Side chain substitutions in a minibinder against a DUF2267 protein

A phenylalanine near the N-terminus of the target, a bacterial DUF2267 domain-containing protein, offers its ring to any binder that docks on the surrounding helices. The binder here is a 71-residue minibinder. Nothing has been tested at the bench, and all structures and binding effects are computed.

Target sequence: MSATGLEVFDTTIHKTHSWLKEIMETLGIEDRHRAYMALRAVLHALRDRLTVEETAQLAAELPMLIRGLFYEGWDPTGKPLKERHKEAFLAHVARELKTPSGPALDPEAATRAVFKVLSQKVSQGEIRDVLNLLPKEIRELWLQG

Starting binder: MTEREKRLKDALEFLRFLAEAVRSPGGFFLVGSEEERNNFKKSALKVIMEEFGVSREEAERLLEEVEREMQ

A model of the two together, with the target as the first chain:
Amino acid sequence: MSATGLEVFDTTIHKTHSWLKEIMETLGIEDRHRAYMALRAVLHALRDRLTVEETAQLAAELPMLIRGLFYEGWDPTGKPLKERHKEAFLAHVARELKTPSGPALDPEAATRAVFKVLSQKVSQGEIRDVLNLLPKEIRELWLQG
Amino acid sequence: MTEREKRLKDALEFLRFLAEAVRSPGGFFLVGSEEERNNFKKSALKVIMEEFGVSREEAERLLEEVEREMQ
Repeated sequence: MSATGLEVFDTTIHKTHSWLKEIMETLGIEDRHRAYMALRAVLHALRDRLTVEETAQLAAELPMLIRGLFYEGWDPTGKPLKERHKEAFLAHVARELKTPSGPALDPEAATRAVFKVLSQKVSQGEIRDVLNLLPKEIRELWLQG
Repeated sequence: MTEREKRLKDALEFLRFLAEAVRSPGGFFLVGSEEERNNFKKSALKVIMEEFGVSREEAERLLEEVEREMQ
């Protein structure tokens, strides 16, 4: 077996595989691209409801590749978004889940799956800080899932 | 689908994800130089061999397929 790559790449690739596998298992899907779409969509909806400081604090606990997804397209001006209802959050997720092929993932199911993996992989202190910032309806998606 | 075919399909899908992740603006910092890209590919092959139980030859074929798709 030839020489391996860089250890930091090994680590982030293994961690990314673990996050996607957990999402796939929670959703009961075998389509890894759909798990990736769920992860990206929910992280973006969540990120846009955090302050700059809290976005940076959460990002620091994400695997390197997932941190890149988290920051993709981020415009911190005008954030956090003021929408408090879960319907607006889920509409944001749904907008990013749209695909030209196959059945679309349920936005609420995608949200609950990503929140579950965040709870499993991110420190409890950081999860508590994020939950304290979220409107009650969105926090309940996290806690009741 | 046989167990081997499932492992190959799963590995291919993960490689597709990795290829998309490194192309996104958020990922470009990780794999900007030719050396970094080569190291990332070596790590990807290692991980899919370990996690999906595919041979080196199978992993290289899958990576070649993904690279063709990105052309």

The binder meets the target with two helices and the loop between them. Helix 1 faces target Ile13, Leu20, Arg32 and Tyr36, while helix 2 runs along target Phe9, Asp10, Ile13, His14 and His17. Substitutions are always in the binder, and each variant is compared with its parent, the best design up to that point.

The F40L and S43I variant is predicted to reduce binding greatly. In helix 2 of the parent, Phe40 lies against target Phe9, Ile13 and Leu65, and Ser43 hydrogen bonds to target Asp10 and the backbone of Leu6. The variant has no reliable docked structure. Leucine may underfill the ring's space, and isoleucine lacks serine's hydroxyl, so either could be responsible.

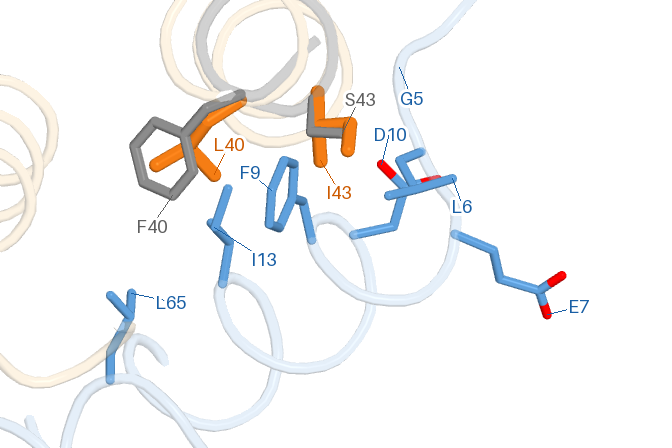
F40L and S43I laid onto the parent's pose, with old side chains gray, new ones orange, and target residues including Leu6, Phe9, Asp10 and Ile13 blue. In every panel, a dashed line is a polar contact in that particular model; a bond that most other predictions lack is treated as absent in the text.

F29V with N39E against the parent is a predicted tie, and neither is kept. Binder loop position 29 makes no consistent target contact with either side chain. In helix 2, Glu39 retains the asparagine's contacts with target Leu6 and Phe9 and adds a hydrogen bond to the backbone of Gly5. Elsewhere, binder Phe17 and Glu20 lose their packing against target Leu69 and Tyr36, respectively.

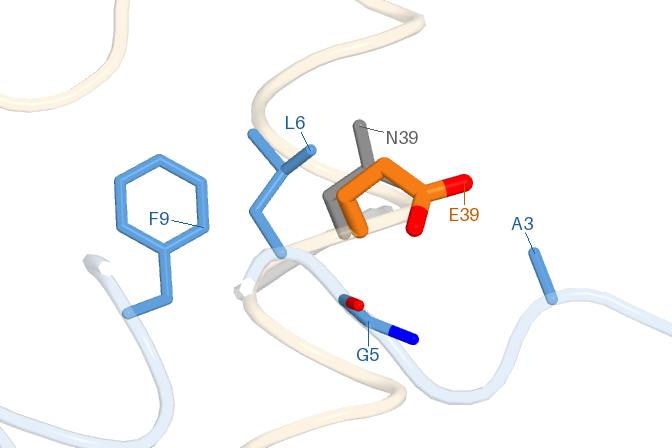
N39E beside target Gly5, Leu6 and Phe9.

When F14N and F52D are introduced, the modelled complex is far weaker. The parent's Phe14, in helix 1, sits among target Ile13, Thr16, His17, Leu20 and Arg32, and its Phe52 reaches the same histidine and arginine from helix 2. The variant cannot be placed with confidence. Short polar side chains probably leave uncovered the surface that the rings share.

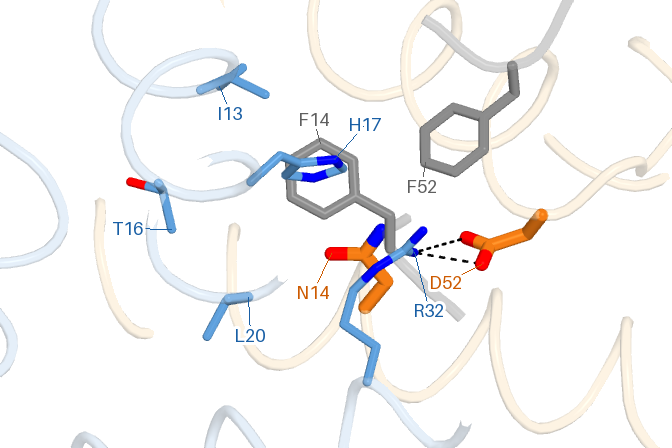
F14N and F52D with target Ile13, Thr16, His17, Leu20 and Arg32.

With E20P and A44L in place, the binder is expected to fall far short of the parent, and its position becomes uncertain. Binder Glu20 normally rests against target Tyr36 and hydrogen bonds to it, while binder Ala44 only grazes target Ile13. Proline could distort helix 1 as well as removing that bond, and leucine could crowd helix 2.

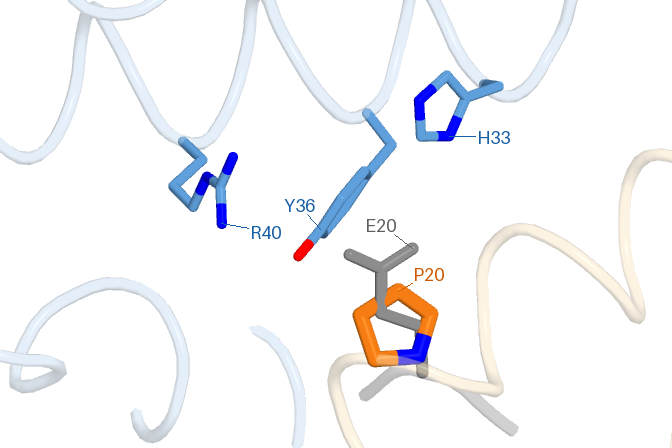
E20P superimposed on the parent's pose, near target His33, Tyr36 and Arg40.

The F17M and F29V variant shows better predicted binding and becomes the parent. In helix 1, Phe17 contacts target Thr16, Leu20, Tyr36 and Leu69, of which Met17 keeps Leu20 and Tyr36. Binder Val29 makes no lasting contact, and binder Glu13 loses its hydrogen bond to the backbone of target Arg32. The contacts do not explain the gain. The earlier tie involving F29V hints that the flexible methionine matters more, but does not isolate it.

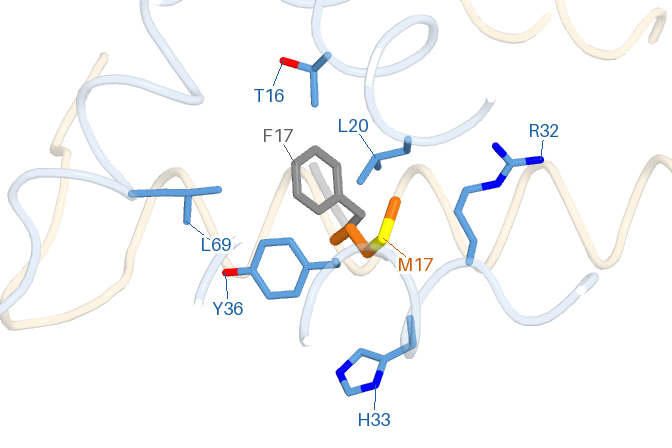
F17M among target Thr16, Leu20, Tyr36 and Leu69.

If the binder carries E51H and F52E, it is predicted to bind much less strongly. In helix 2, His51 preserves the glutamate's hydrogen bond to target His14 and its packing with His14 and His17. Binder Glu52 hydrogen bonds to target His17 and replaces the ring's packing against Arg32 with a salt bridge. Such polar contacts compete with water and may not repay the loss of the ring, though His51 could also contribute.

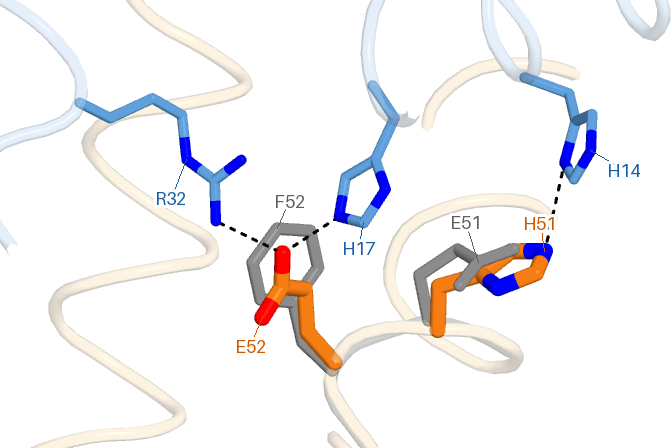
E51H and F52E facing target His14, His17 and Arg32.

The computed effect of G26H with G27K is to reduce binding. The parent's loop glycines brush the target around Gly68, Tyr71 and Glu72. Binder His26 finds no stable partner, Lys27 settles against target Gly68 and Glu72, and binder Phe28 loses contact with target Met64. Glycine permits backbone angles that other residues resist, so the loop may be losing a useful shape.

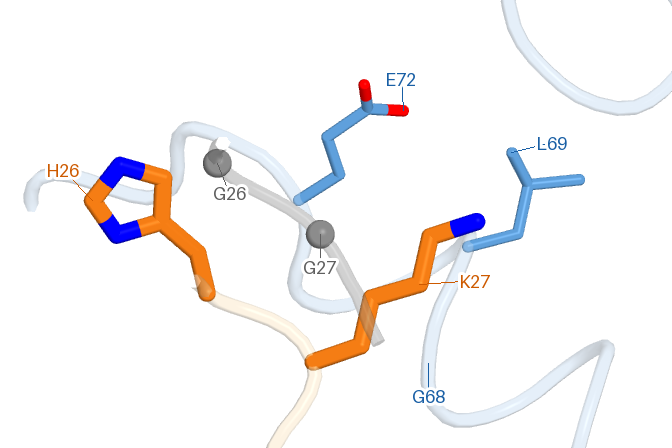
G26H and G27K near target Gly68, Leu69 and Glu72.

M17F with S43I against the parent gives a large predicted advantage to the parent, with no dependable pose for the variant. The first substitution restores the starting ring where binder Met17 meets target Leu20 and Tyr36. Since earlier designs dock with that ring, suspicion falls mainly on S43I, which again removes the hydroxyl that bonds to target Leu6 and Asp10.

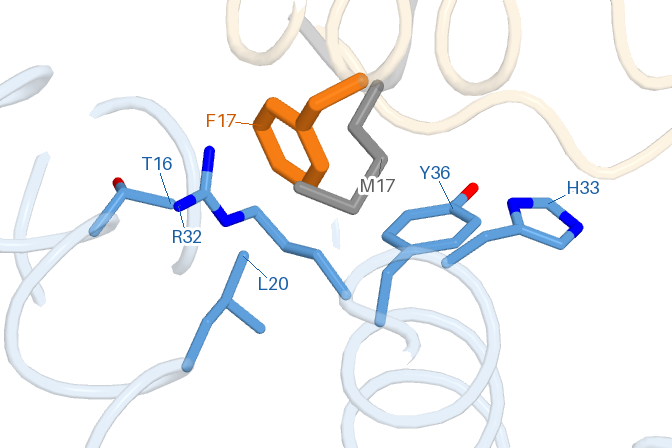
M17F with target Thr16, Leu20, Arg32 and Tyr36.

Introducing N39Y and S43K makes the predicted complex much weaker and leaves its geometry unresolved. In the parent, Asn39 and Ser43 both touch target Phe9 from successive turns of helix 2. Lysine might in principle pair with target Asp10, but there may be too little room for it, or for tyrosine, where the helices approach closely.

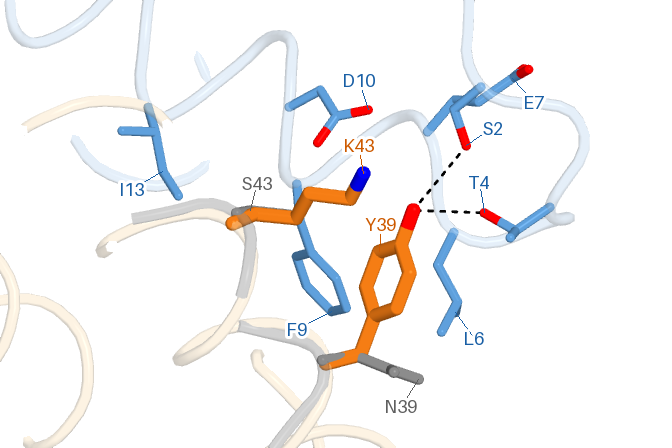
N39Y and S43K beside target Leu6, Phe9, Asp10 and Ile13.

With S24Q and F52H, the modelled binder underperforms the parent. In the loop, Gln24 still touches target Glu72 but lacks the serine's hydrogen bond to it. Binder His52 stays against target Arg32 and trades packing with His17 for a hydrogen bond. Either the lost loop bond or the smaller, more polar ring could account for the decline.

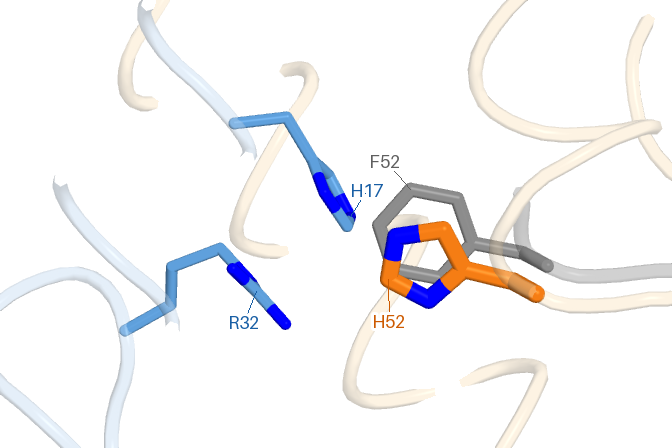
F52H with target His17 and Arg32.

The F14T and A44W variant shows far poorer computed binding and no trustworthy placement. Threonine is probably too short to span target Ile13, Leu20 and Arg32 as binder Phe14 does. Tryptophan, meanwhile, adds great bulk to helix 2 where alanine just reaches target Ile13. A cavity and a clash are both plausible.

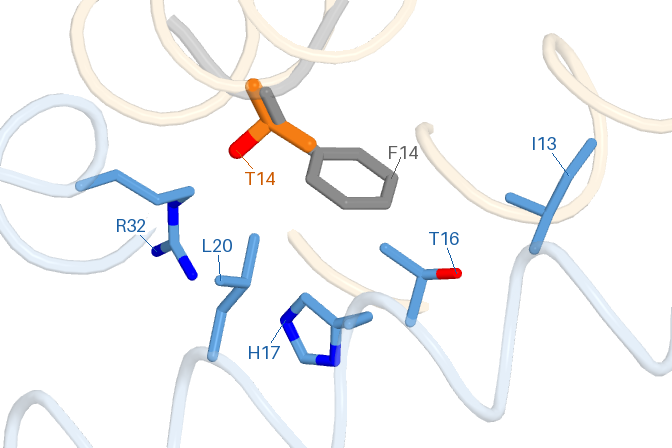
F14T overlaid on the parent's pose, among target Ile13, His17, Leu20 and Arg32.

Given E20I and S24K, the binder is expected to hold the target less strongly. The parent's Glu20 lies against target Tyr36, which isoleucine scarcely reaches. Binder Lys24 exchanges the serine's hydrogen bond with target Glu72 for a salt bridge, and binder Phe28 comes off target Met64. The new charge pair apparently does not make up for what is lost.

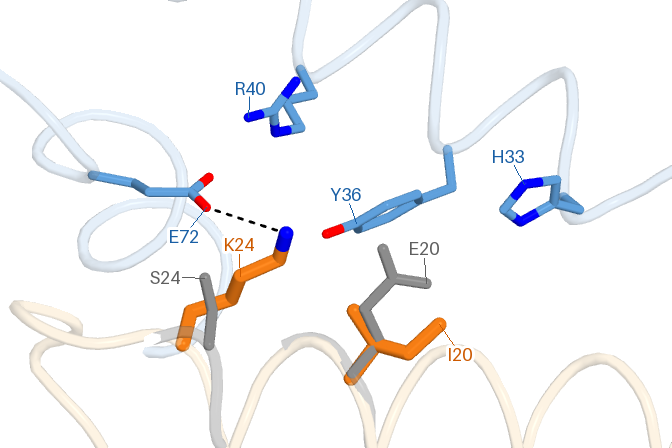
E20I and S24K with target His33, Tyr36, Arg40 and Glu72.

Together, A21I and A44P are predicted to cut binding sharply, and no clear docked arrangement emerges. Both of the parent's alanines make only glancing contact, Ala21 with target Tyr36 and Leu69, and Ala44 with target Ile13. Proline inside helix 2 is likely to disrupt backbone hydrogen bonding, although an awkward fit of isoleucine in helix 1 cannot be excluded.

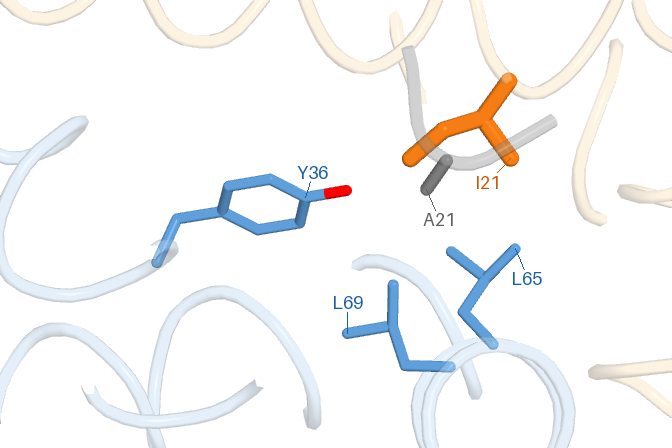
A21I laid onto the parent's pose, near target Tyr36, Leu65 and Leu69.

Between the D10E and F40V variant and the parent, the prediction strongly favors the parent. Binder position 10, in helix 1, only skims target Arg32 with either acid. Binder Val40 keeps target Phe9 but loses the ring's reach to Ile13 and Leu65, and binder Phe14 loses target Thr16 and Leu20. This suggests that shrinking position 40 loosens packing across both helices.

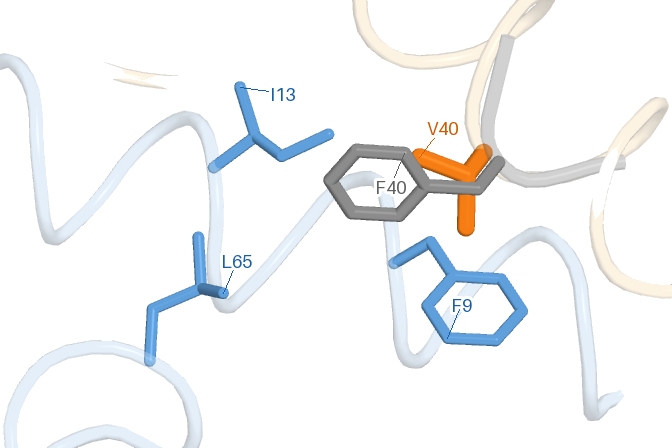
F40V facing target Phe9, Ile13 and Leu65.

When F14L and E20I are introduced, the computed complex is far weaker and has no settled pose. Leucine is hydrophobic but lacks the broad face that binder Phe14 presents to target Ile13, His17 and their neighbors. E20I, opposite target Tyr36, also appears in an earlier variant that still docks, so the missing ring is the likelier cause of this deeper loss.

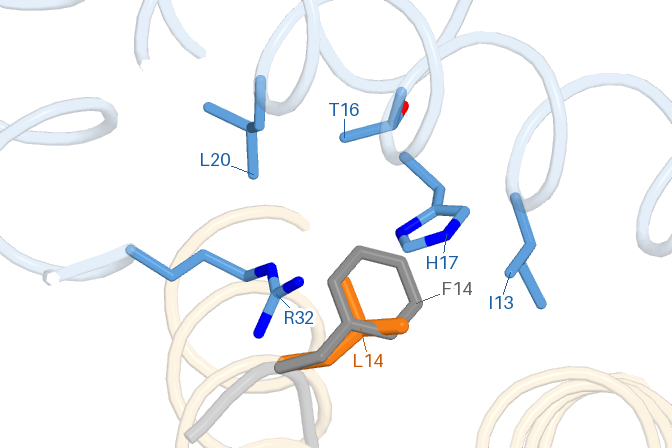
F14L among target Ile13, Thr16, His17, Leu20 and Arg32.

With A21V and L30P in place, the binder is predicted to outbind the parent, and both are carried forward. In helix 1, Val21 packs against target Tyr36 and Leu65, where alanine offers only marginal contact. In the loop, Pro30 keeps the leucine's contact with target Met64, and Val29 now reaches target Leu65. Binder Met17 loses target Leu20, and binder Phe28 loses target Met64. Valine may fill a small gap and proline may stiffen the loop, but their shares cannot be separated.

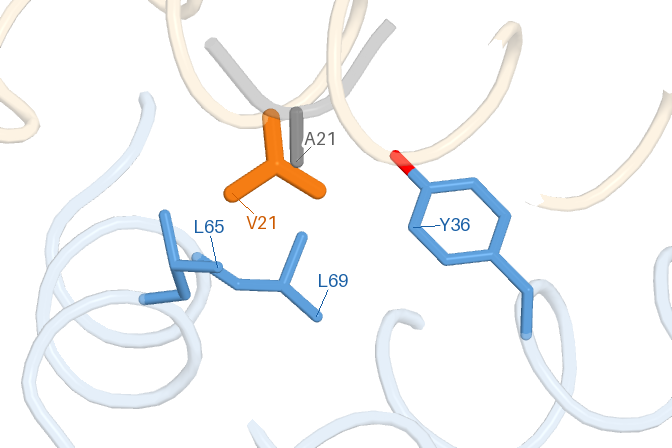
A21V beside target Tyr36, Leu65 and Leu69.

The N39E and L45A variant shows better modelled binding and takes over as parent. In helix 2, Glu39 touches target Leu6 in addition to Phe9, while position 45 has no regular target contact before or after. Binder Met17 regains target Leu20, binder Val31 meets target Phe9, and binder Val29 leaves target Leu65. Because N39E is also part of the earlier tie, the benefit may depend on the changed background or on an indirect effect of L45A.

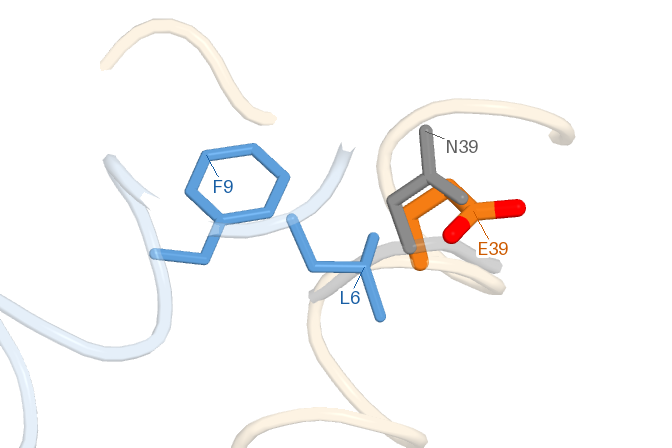
N39E with target Leu6 and Phe9.

If F14M and E39F are made, the binder is expected to bind far less strongly, with its placement in doubt. Methionine may not reproduce the ring's fit between target Ile13, His17, Leu20 and Arg32. Phenylalanine may in turn be too bulky where binder Glu39 meets target Leu6 and Phe9.

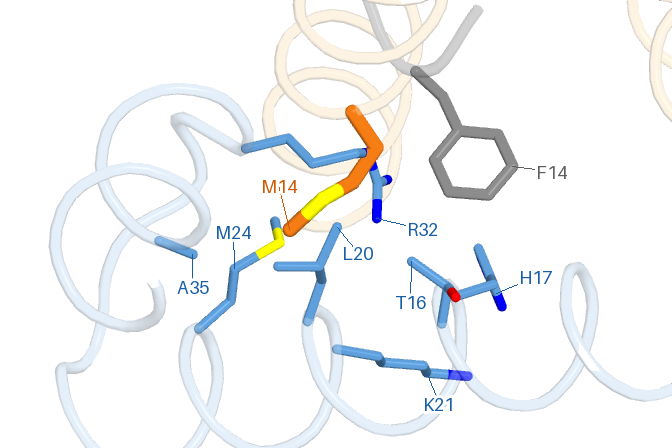
F14M superimposed on the parent's pose, near target Thr16, His17, Leu20 and Arg32.

The predicted effect of F40L with F52D is a large reduction in binding. Binder Leu40 holds target Phe9 and Ile13 but, unlike phenylalanine, misses Leu65. Binder Asp52 swaps aromatic packing for a hydrogen bond to target His17 and a salt bridge to Arg32. New contacts elsewhere, including binder Phe28 with target Tyr71 and binder Val29 with target Leu65, seem unable to compensate for the rings.

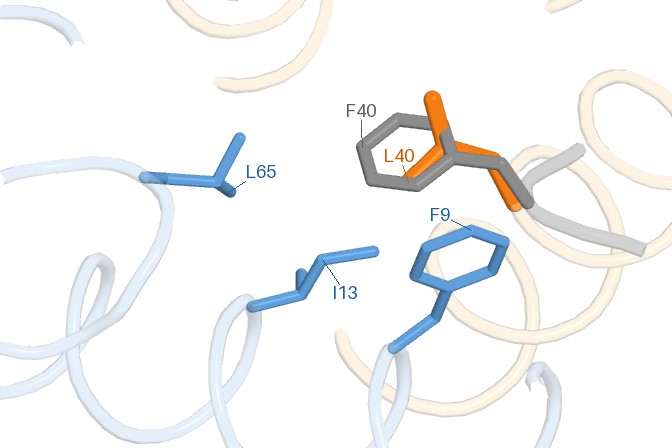
F40L with target Phe9, Ile13 and Leu65.

The best design overall carries F17M, A21V, F29V, L30P, N39E and L45A. It is predicted to bind far better than the starting binder, and its interface is modelled with confidence.

Final binder: MTEREKRLKDALEFLRMLAEVVRSPGGFVPVGSEEERNEFKKSAAKVIMEEFGVSREEAERLLEEVEREMQ

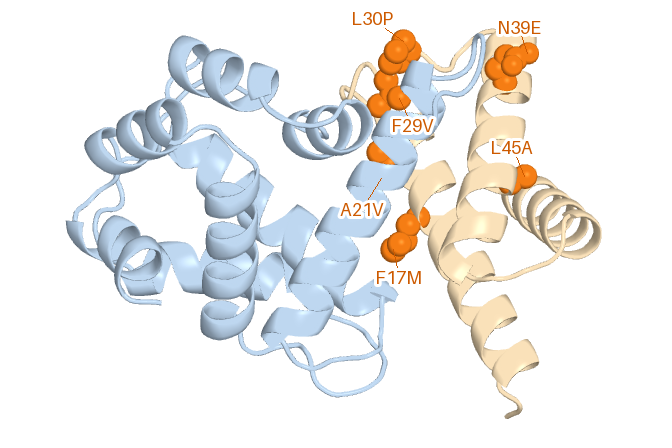
The whole final complex, with the target pale blue, the binder pale orange, and side chains that differ from the start as orange spheres.

The predictions favor a binder that covers this target with aromatic rings: Phe14 between target Ile13, His17, Leu20 and Arg32, Phe40 across target Phe9, Ile13 and Leu65, and Phe52 against target His17 and Arg32. Every variant replacing one of them fares worse, although always alongside a second substitution. They also favor a small hydrogen bonding side chain, serine, at binder position 43 beside target Asp10. Binder Lys46 pairs with that aspartate, and binder Glu50 and Glu51 bond to target His14, though their individual worth is untested.

Around this core, the favored binder has moderately sized hydrophobic residues, Met17 and Val21, near target Tyr36, with Glu20 bonding to that tyrosine. Its loop retains Ser24, Gly26 and Gly27 and takes proline at 30, and its helix 2 combines Glu39 with Ala45. The predictions argue against proline within the helices, bulky residues at binder positions 43 and 44, and possibly rings at 39. Above all, they discourage giving up aromatic packing to gain a salt bridge or hydrogen bond.